# Designing a minibinder against a RelE/ParE family toxin

The target is a RelE/ParE family toxin from a type II toxin-antitoxin system of Bacteroidota.

Target sequence, possibly a single domain: MKVKIHPKALATIDAISDFVESKNTKGSGRRYAMRFKATILKLAIPNIDYPVCHHPTLAQFKYSCSHFNDWVIVFKVNQNKELVVYEIIHASLLG

Starting binder, 78 residues: MSIEELLEEARKVLEYLDREMREFTRRYRELEARRRAGEDPKEVERELKRLFKNMYVTIRVVGHVLEDIIEDILEKLQ

Here is the predicted structure of the unmutated complex.
């Protein structure tokens, strides 16, 4: 299954990883970004029906949610059977 | 879906945003009136923050929905 990550979601992962690097050991940001992306890639399982998010707006438009630490990965499987990540939002903004 | 059908879907998304903006404005005015009256100041501040967080999320999500619709139209014009 193909995975696409919107540019803004990629930029958010990079910004989070830069913050982690600034507060931790050298290389920590790169490792955090790798773990984040690995979590996203694990979502790309063929024929899985993910439930919609609980947040009313995300549910309205049938987005699914998964978590990496305190970050919510907002995604959908499109008509081409590709997993598309649209947004990375801190959990505190959703609830 | 035809281009006309995709444009109608975009119109429905804009209607959703309009309803959300009207409800946001109503809630804001209600909370601001309570704030000015000194009612439950900690709770009112918490609710104001929640209100703006929800609007931020709504705007971001609507943006993604509209972008997907336009990308679908652009693919049909190829």
């Amino acid at each position: 299954m193909k995975v696409k990550i919107h540019p803004k979601a990629l930029a958010t992962i990079d910004a989070i990883s830069d913050f982690v690097e600034s507060k931790n050991t050298k290389g920590s940001g790169r490792r955090y970004a790798m773990r984040f992306k690995a979590t996203i890639l694990k979502l790309a399982i063929p024929n899985i029906d993910y439930p919609v998010c609980h947040h009313p707006t995300l549910a309205q438009f049938k987005y699914s949610c998964s978590h990496f630490n305190d970050w919510v990965i907002v995604f959908k499987v499109n008509q081409n059977k590709e997993l598309v990540v649209y947004e990375i939002i801190h959990a505190s903004l959703l609830g | 879906m035809s281009i006309e059908e995709l444009l109608e879907e975009a119109r429905k998304v804009l209607e959703y945003l309009d309803r959300e903006m009207r409800e946001f404005t109503r809630r804001y005015r209600e909370l601001e009136a309570r704030r000015r009256a000194g009612e439950d100041p900690k709770e009112v501040e918490r609710e104001l923050k929640r209100l703006f967080k929800n609007m931020y999320v709504t705007i971001r999500v609507v943006g993604h929905v509209l972008e997907d619709i336009i990308e679908d139209i652009l693919e049909k014009l190829q």

The site on the target combines nonpolar and aromatic residues (L58, F61, Y63, Y86, I89, L93, L94) with polar ones such as H6, H55, T57 and E87. The binder meets it mainly through helix 2, with V13 and Y16 reaching in from helix 1.

All structures and binding effects here are computed predictions, not measurements. Each mutant is made from and compared with the current lead, initially the starting binder, and only improvements are carried forward.

## 1. T58H

True or false: T58H would cost the binder some binding. True, predicted binding falls sharply. Binder T58, on helix 2, hydrogen-bonds to target T57 and rests against it. The mutant cannot be placed reliably, perhaps because a ring is too bulky here.

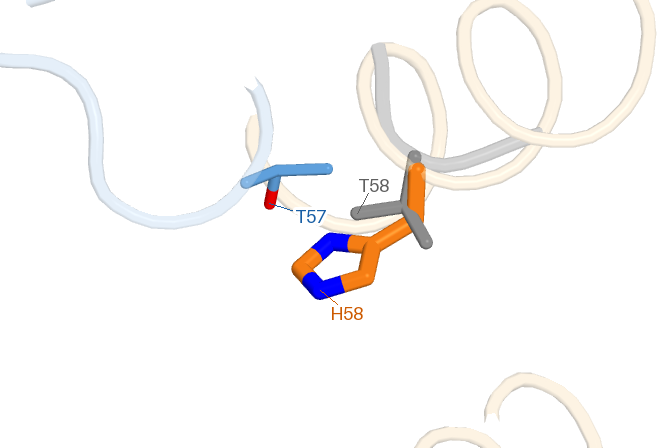
T58H beside target T57, with the old side chain gray, the new one orange and target residues blue. In every panel, a dashed line is a polar contact in that particular model; some don't hold up in repeat predictions, and the text doesn't count them.

## 2. R60V and V65P

How do R60V and V65P affect the thermodynamic favourability of binding? It is predicted to go down, and the binding mode becomes uncertain. Valine cannot keep binder R60's salt bridge to target E87, while proline may distort helix 2 where it meets target F61 and Y63.

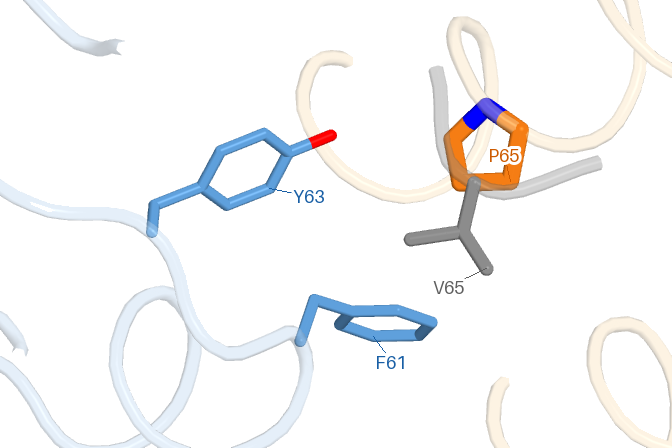
V65P with target F61 and Y63.

## 3. D68E

How does D68E change affinity? Probably very little, by prediction, so the current lead stays. The longer acid still lies against target Y86 but loses the hydrogen bond to it, suggesting that this bond alone is dispensable.

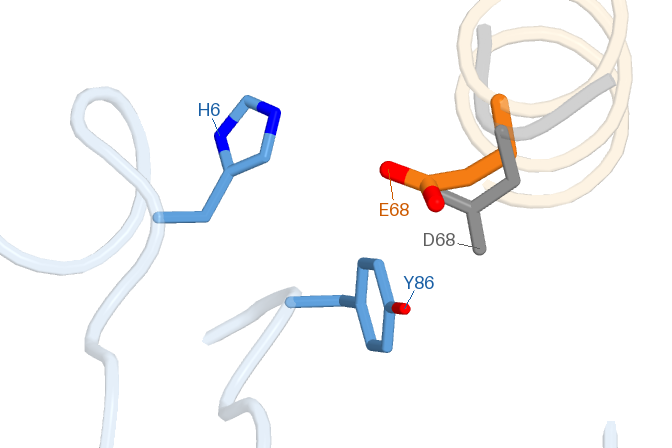
D68E near target H6 and Y86.

## 4. Y16G and D72F

True or false: Y16G with D72F would weaken binding. True, modelled binding drops, with no dependable structure. Binder Y16 hydrogen-bonds to target T57 and covers Q60 and F61, whereas binder D72 only grazes target Q79. Glycine removes the ring and may loosen helix 1, though neither mutation is tested alone.

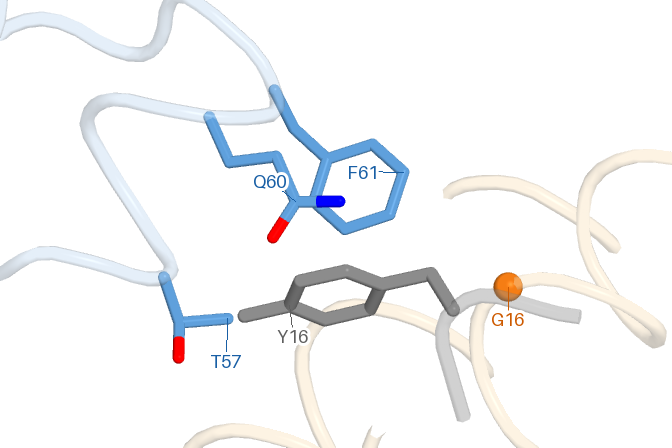
Y16G with target T57, Q60 and F61.

## 5. Y56F and V65W

How is the favourability of binding affected by Y56F and V65W? It goes down steeply in the prediction, leaving no trustworthy arrangement. Binder Y56, against target L93, loses only a hydroxyl. Crowding by tryptophan at target F61 and Y63 is a plausible but unproven cause.

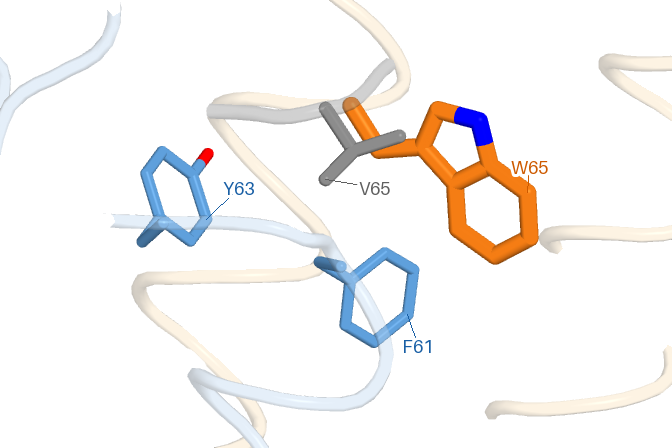
V65W with target F61 and Y63.

## 6. N54H and V61I

How do N54H and V61I change affinity? They are predicted to raise it, and this mutant becomes the current lead. Binder H54 merely brushes target H55, P56 and T57. Binder I61 keeps contact with target T57, L58 and Y63, while target F61 now meets binder V62 instead. The extra carbon may improve the nonpolar fit, although H54 could contribute.

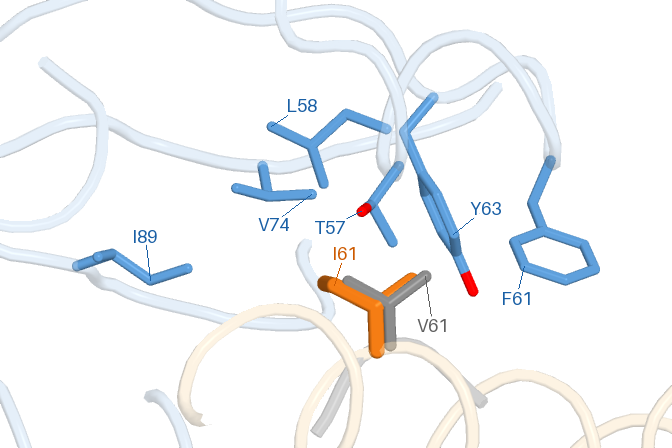
V61I among target T57, L58, F61 and Y63.

## 7. R60A and V62R

True or false: R60A with V62R would cost binding. True, the predicted loss is large, and no convincing complex emerges. Alanine cannot form the salt bridge to target E87, and arginine puts a charge where binder V62 met target F61. Either could be responsible.

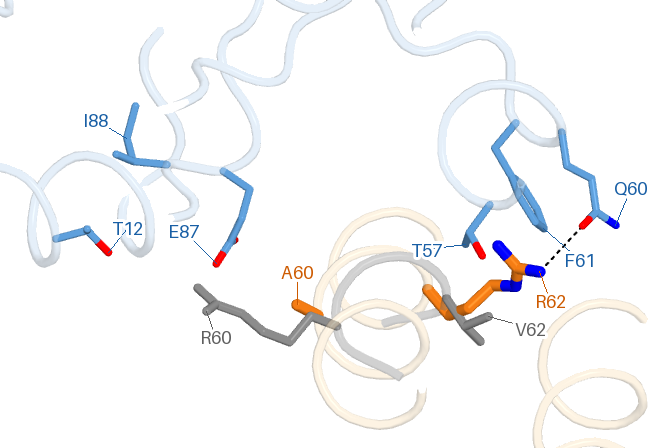
V62R and R60A with target F61 and E87.

## 8. H64Y and D68T

What do H64Y and D68T do to the favourability of binding? It is computed to go down. Binder Y64 keeps a hydrogen bond to the backbone of target Y86 and reaches H6 and K8, but loses the bond to E87. Binder T68 makes no lasting contact. Reduced packing around target Y86 may explain the decline.

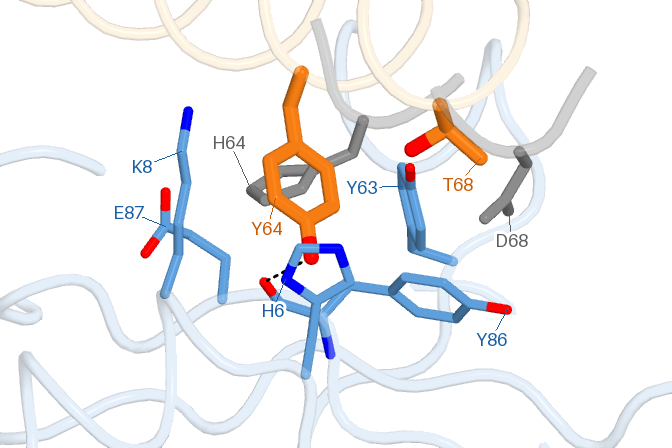
H64Y and D68T with target H6, K8, Y86 and E87.

## 9. V57M

How does V57M change affinity? It is expected to lower it. Methionine retains target H55 and L94 but trades L93 for T57, and binder K53 loses its hydrogen bond to the backbone of target S92. A flexible, unbranched chain seems to fit this patch less well.

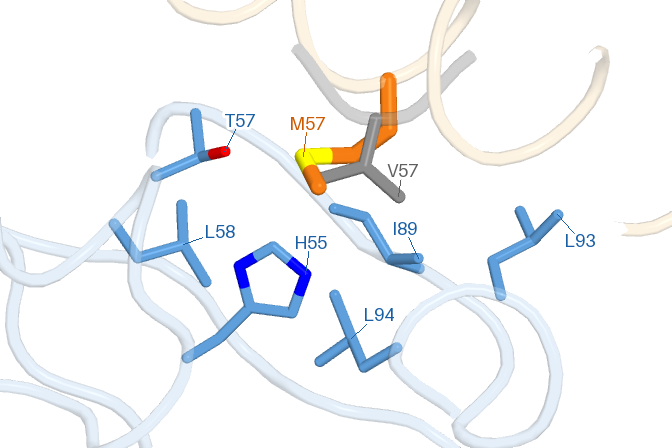
V57M among target H55, T57, L93 and L94.

## 10. V13R and D68V

True or false: V13R with D68V would reduce binding. True, some predicted binding is lost. Binder R13 still touches target F61, and binder V68 touches target Y86 without hydrogen bonding. Binder H64 also loses its bonds to target Y86 and E87, so uncompensated polar losses may add up.

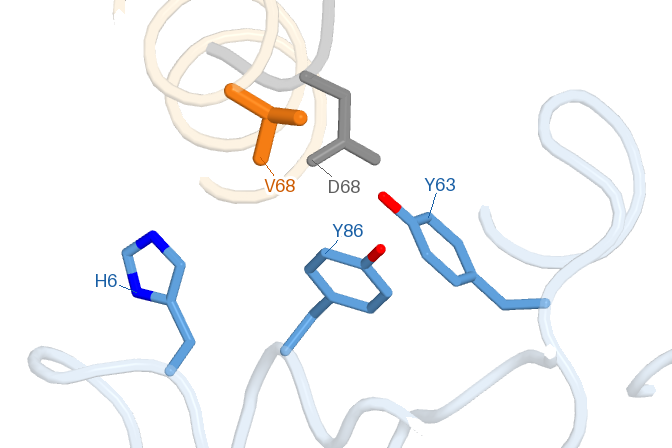
D68V near target H6, Y63 and Y86.

## 11. Y56W and R60H

How does the favourability of binding respond to Y56W and R60H? It is predicted to fall. Binder W56 maintains contact with target L93, but binder H60 offers target E87 a hydrogen bond in place of a salt bridge. Histidine, shorter and mostly neutral, may be a poorer partner for this acid.

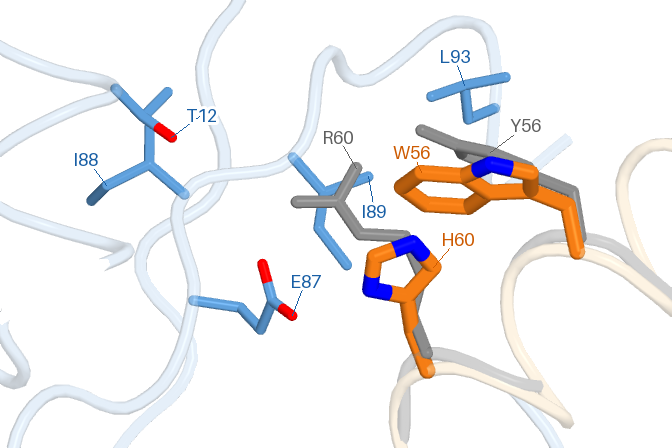
R60H and Y56W with target E87 and L93.

## 12. Y56M and H64K

How do Y56M and H64K change affinity? Predicted affinity is about unchanged, so neither is kept. Binder M56 still meets target L93. Binder K64 leaves target Y86 and E87 to hydrogen-bond with H6, while binder D68 loses its bond to target Y86. The new contact may offset these losses.

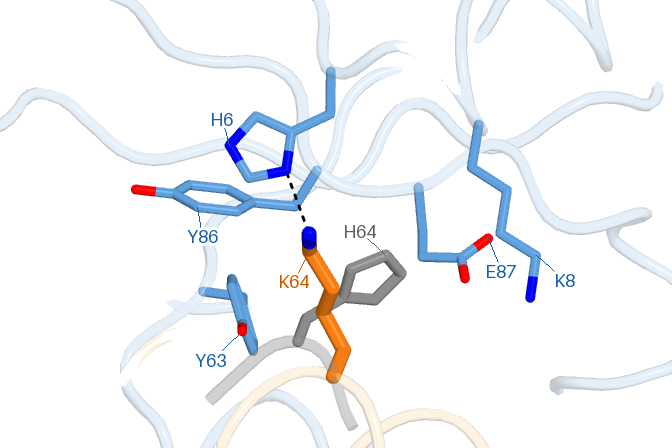
H64K with target H6, Y86 and E87.

## 13. Y56Q and E71F

True or false: Y56Q with E71F would cost binding. False; modelled binding is roughly retained, and the current lead stands. Binder Q56 lies against target L93, suggesting that no ring is needed there. Binder position 71 has no consistent partner before or after.

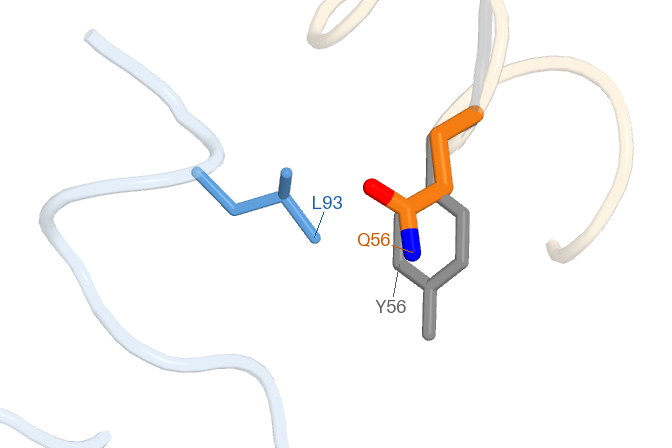
Y56Q beside target L93.

## 14. H54Q and T58S

How do H54Q and T58S affect the favourability of binding? It is expected to go down. Binder Q54 gives up histidine's glancing contacts, and binder S58 keeps the hydrogen bond to target T57 but not the packing. Binder K53's bond to target S92 also disappears. Threonine's methyl group may matter, but its effect is not isolated.

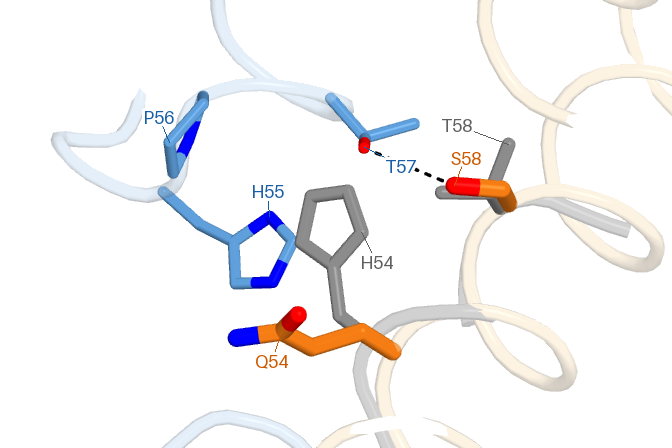
T58S and H54Q with target H55, P56 and T57.

## 15. V57I and D72E

How do V57I and D72E change affinity? They raise predicted affinity, and both enter the current lead. Binder I57 holds target H55 and L94 and reaches I89, while it and binder Y56 let go of target L93. Binder E72 makes no steady contact, so the larger branched chain at 57 is the likelier contributor.

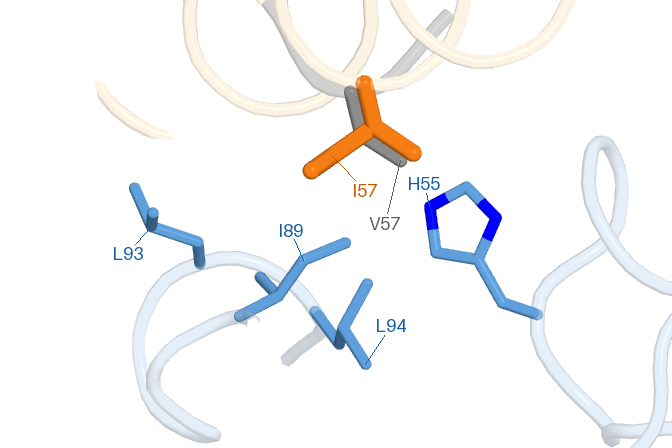
V57I among target H55, I89, L93 and L94.

## 16. K53N

True or false: K53N would cost binding. False; it gains predicted binding and becomes the current lead. On helix 2, asparagine stays against target L93 but drops lysine's hydrogen bond to the backbone of target S92. The contacts do not explain the gain.

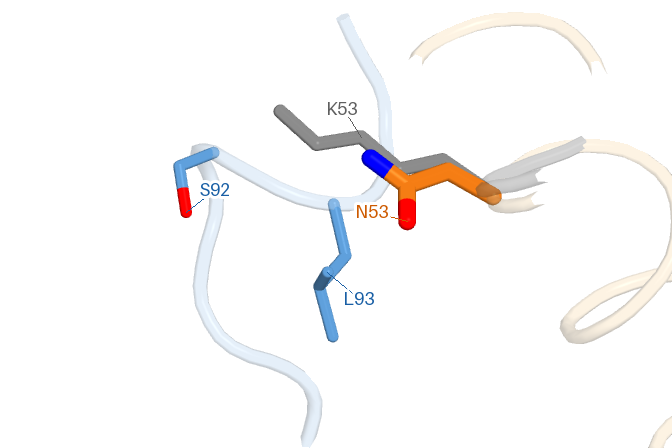
K53N beside target S92 and L93.

## 17. I61V and D68E

How is the favourability of binding affected by I61V and D68E? It is computed to decline. Binder V61 regains target F61 as binder V62 loses it, and binder E68 keeps the hydrogen bond to target Y86. Since D68E alone was neutral earlier, this points to a preference for isoleucine at binder position 61.

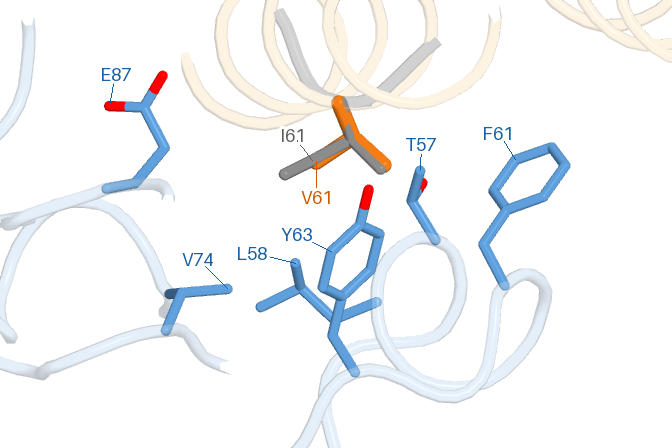
I61V among target T57, L58, F61 and Y63.

## 18. V65I and E72I

How do V65I and E72I change affinity? They are predicted to lower it. Binder I65 still meets target F61 and Y63, but binder V13 and V62 both lose target F61, suggesting that extra bulk disturbs the shared packing. Binder position 72 loses a faint contact with target Q79, while binder R60 adds packing against target E87.

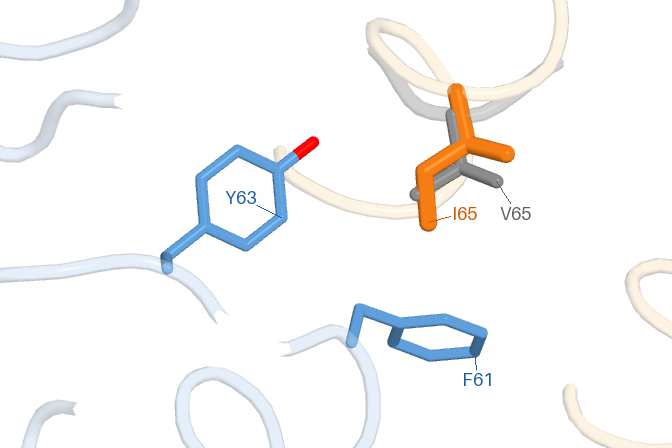
V65I with target F61 and Y63.

## The final design

The best design is mutant 16, carrying K53N, N54H, V57I, V61I and D72E. It is predicted to bind far better than the starting binder, with a confidently modelled interface.

Final sequence: MSIEELLEEARKVLEYLDREMREFTRRYRELEARRRAGEDPKEVERELKRLFNHMYITIRIVGHVLEDIIEEILEKLQ

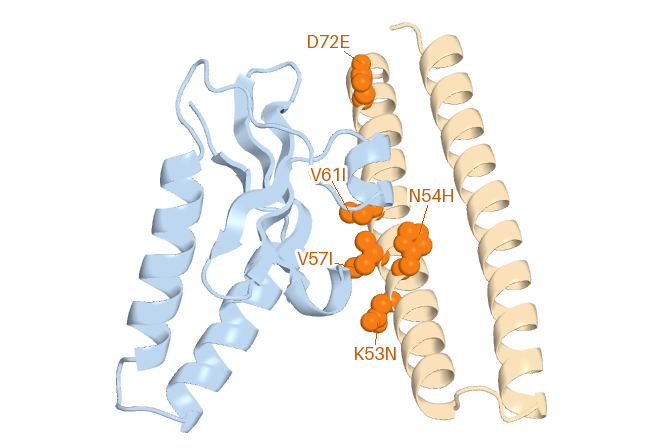
The final complex, with the target pale blue, the binder pale orange and side chains that differ from the start as orange spheres.

## What this target wants

The predictions favor a core of branched nonpolar side chains: binder I57 against target H55, I89 and L94, and binder I61 against target T57, L58 and Y63. Binder V13, Y16, V62 and V65 surround target F61.

Around that core, they favor binder T58 at target T57, binder R60 paired with target E87, and binder N53 at target L93. Binder H64 and D68 engage target Y86, although lysine at 64 or glutamate at 68 can be tolerated. Binder position 56 accepts nonaromatic replacements.

The predictions disfavor histidine at binder position 58 and methionine at 57. Paired mutations also suggest avoiding extra bulk or proline at 65, arginine at 13 or 62, and removal of Y16, R60 or the acid at 68.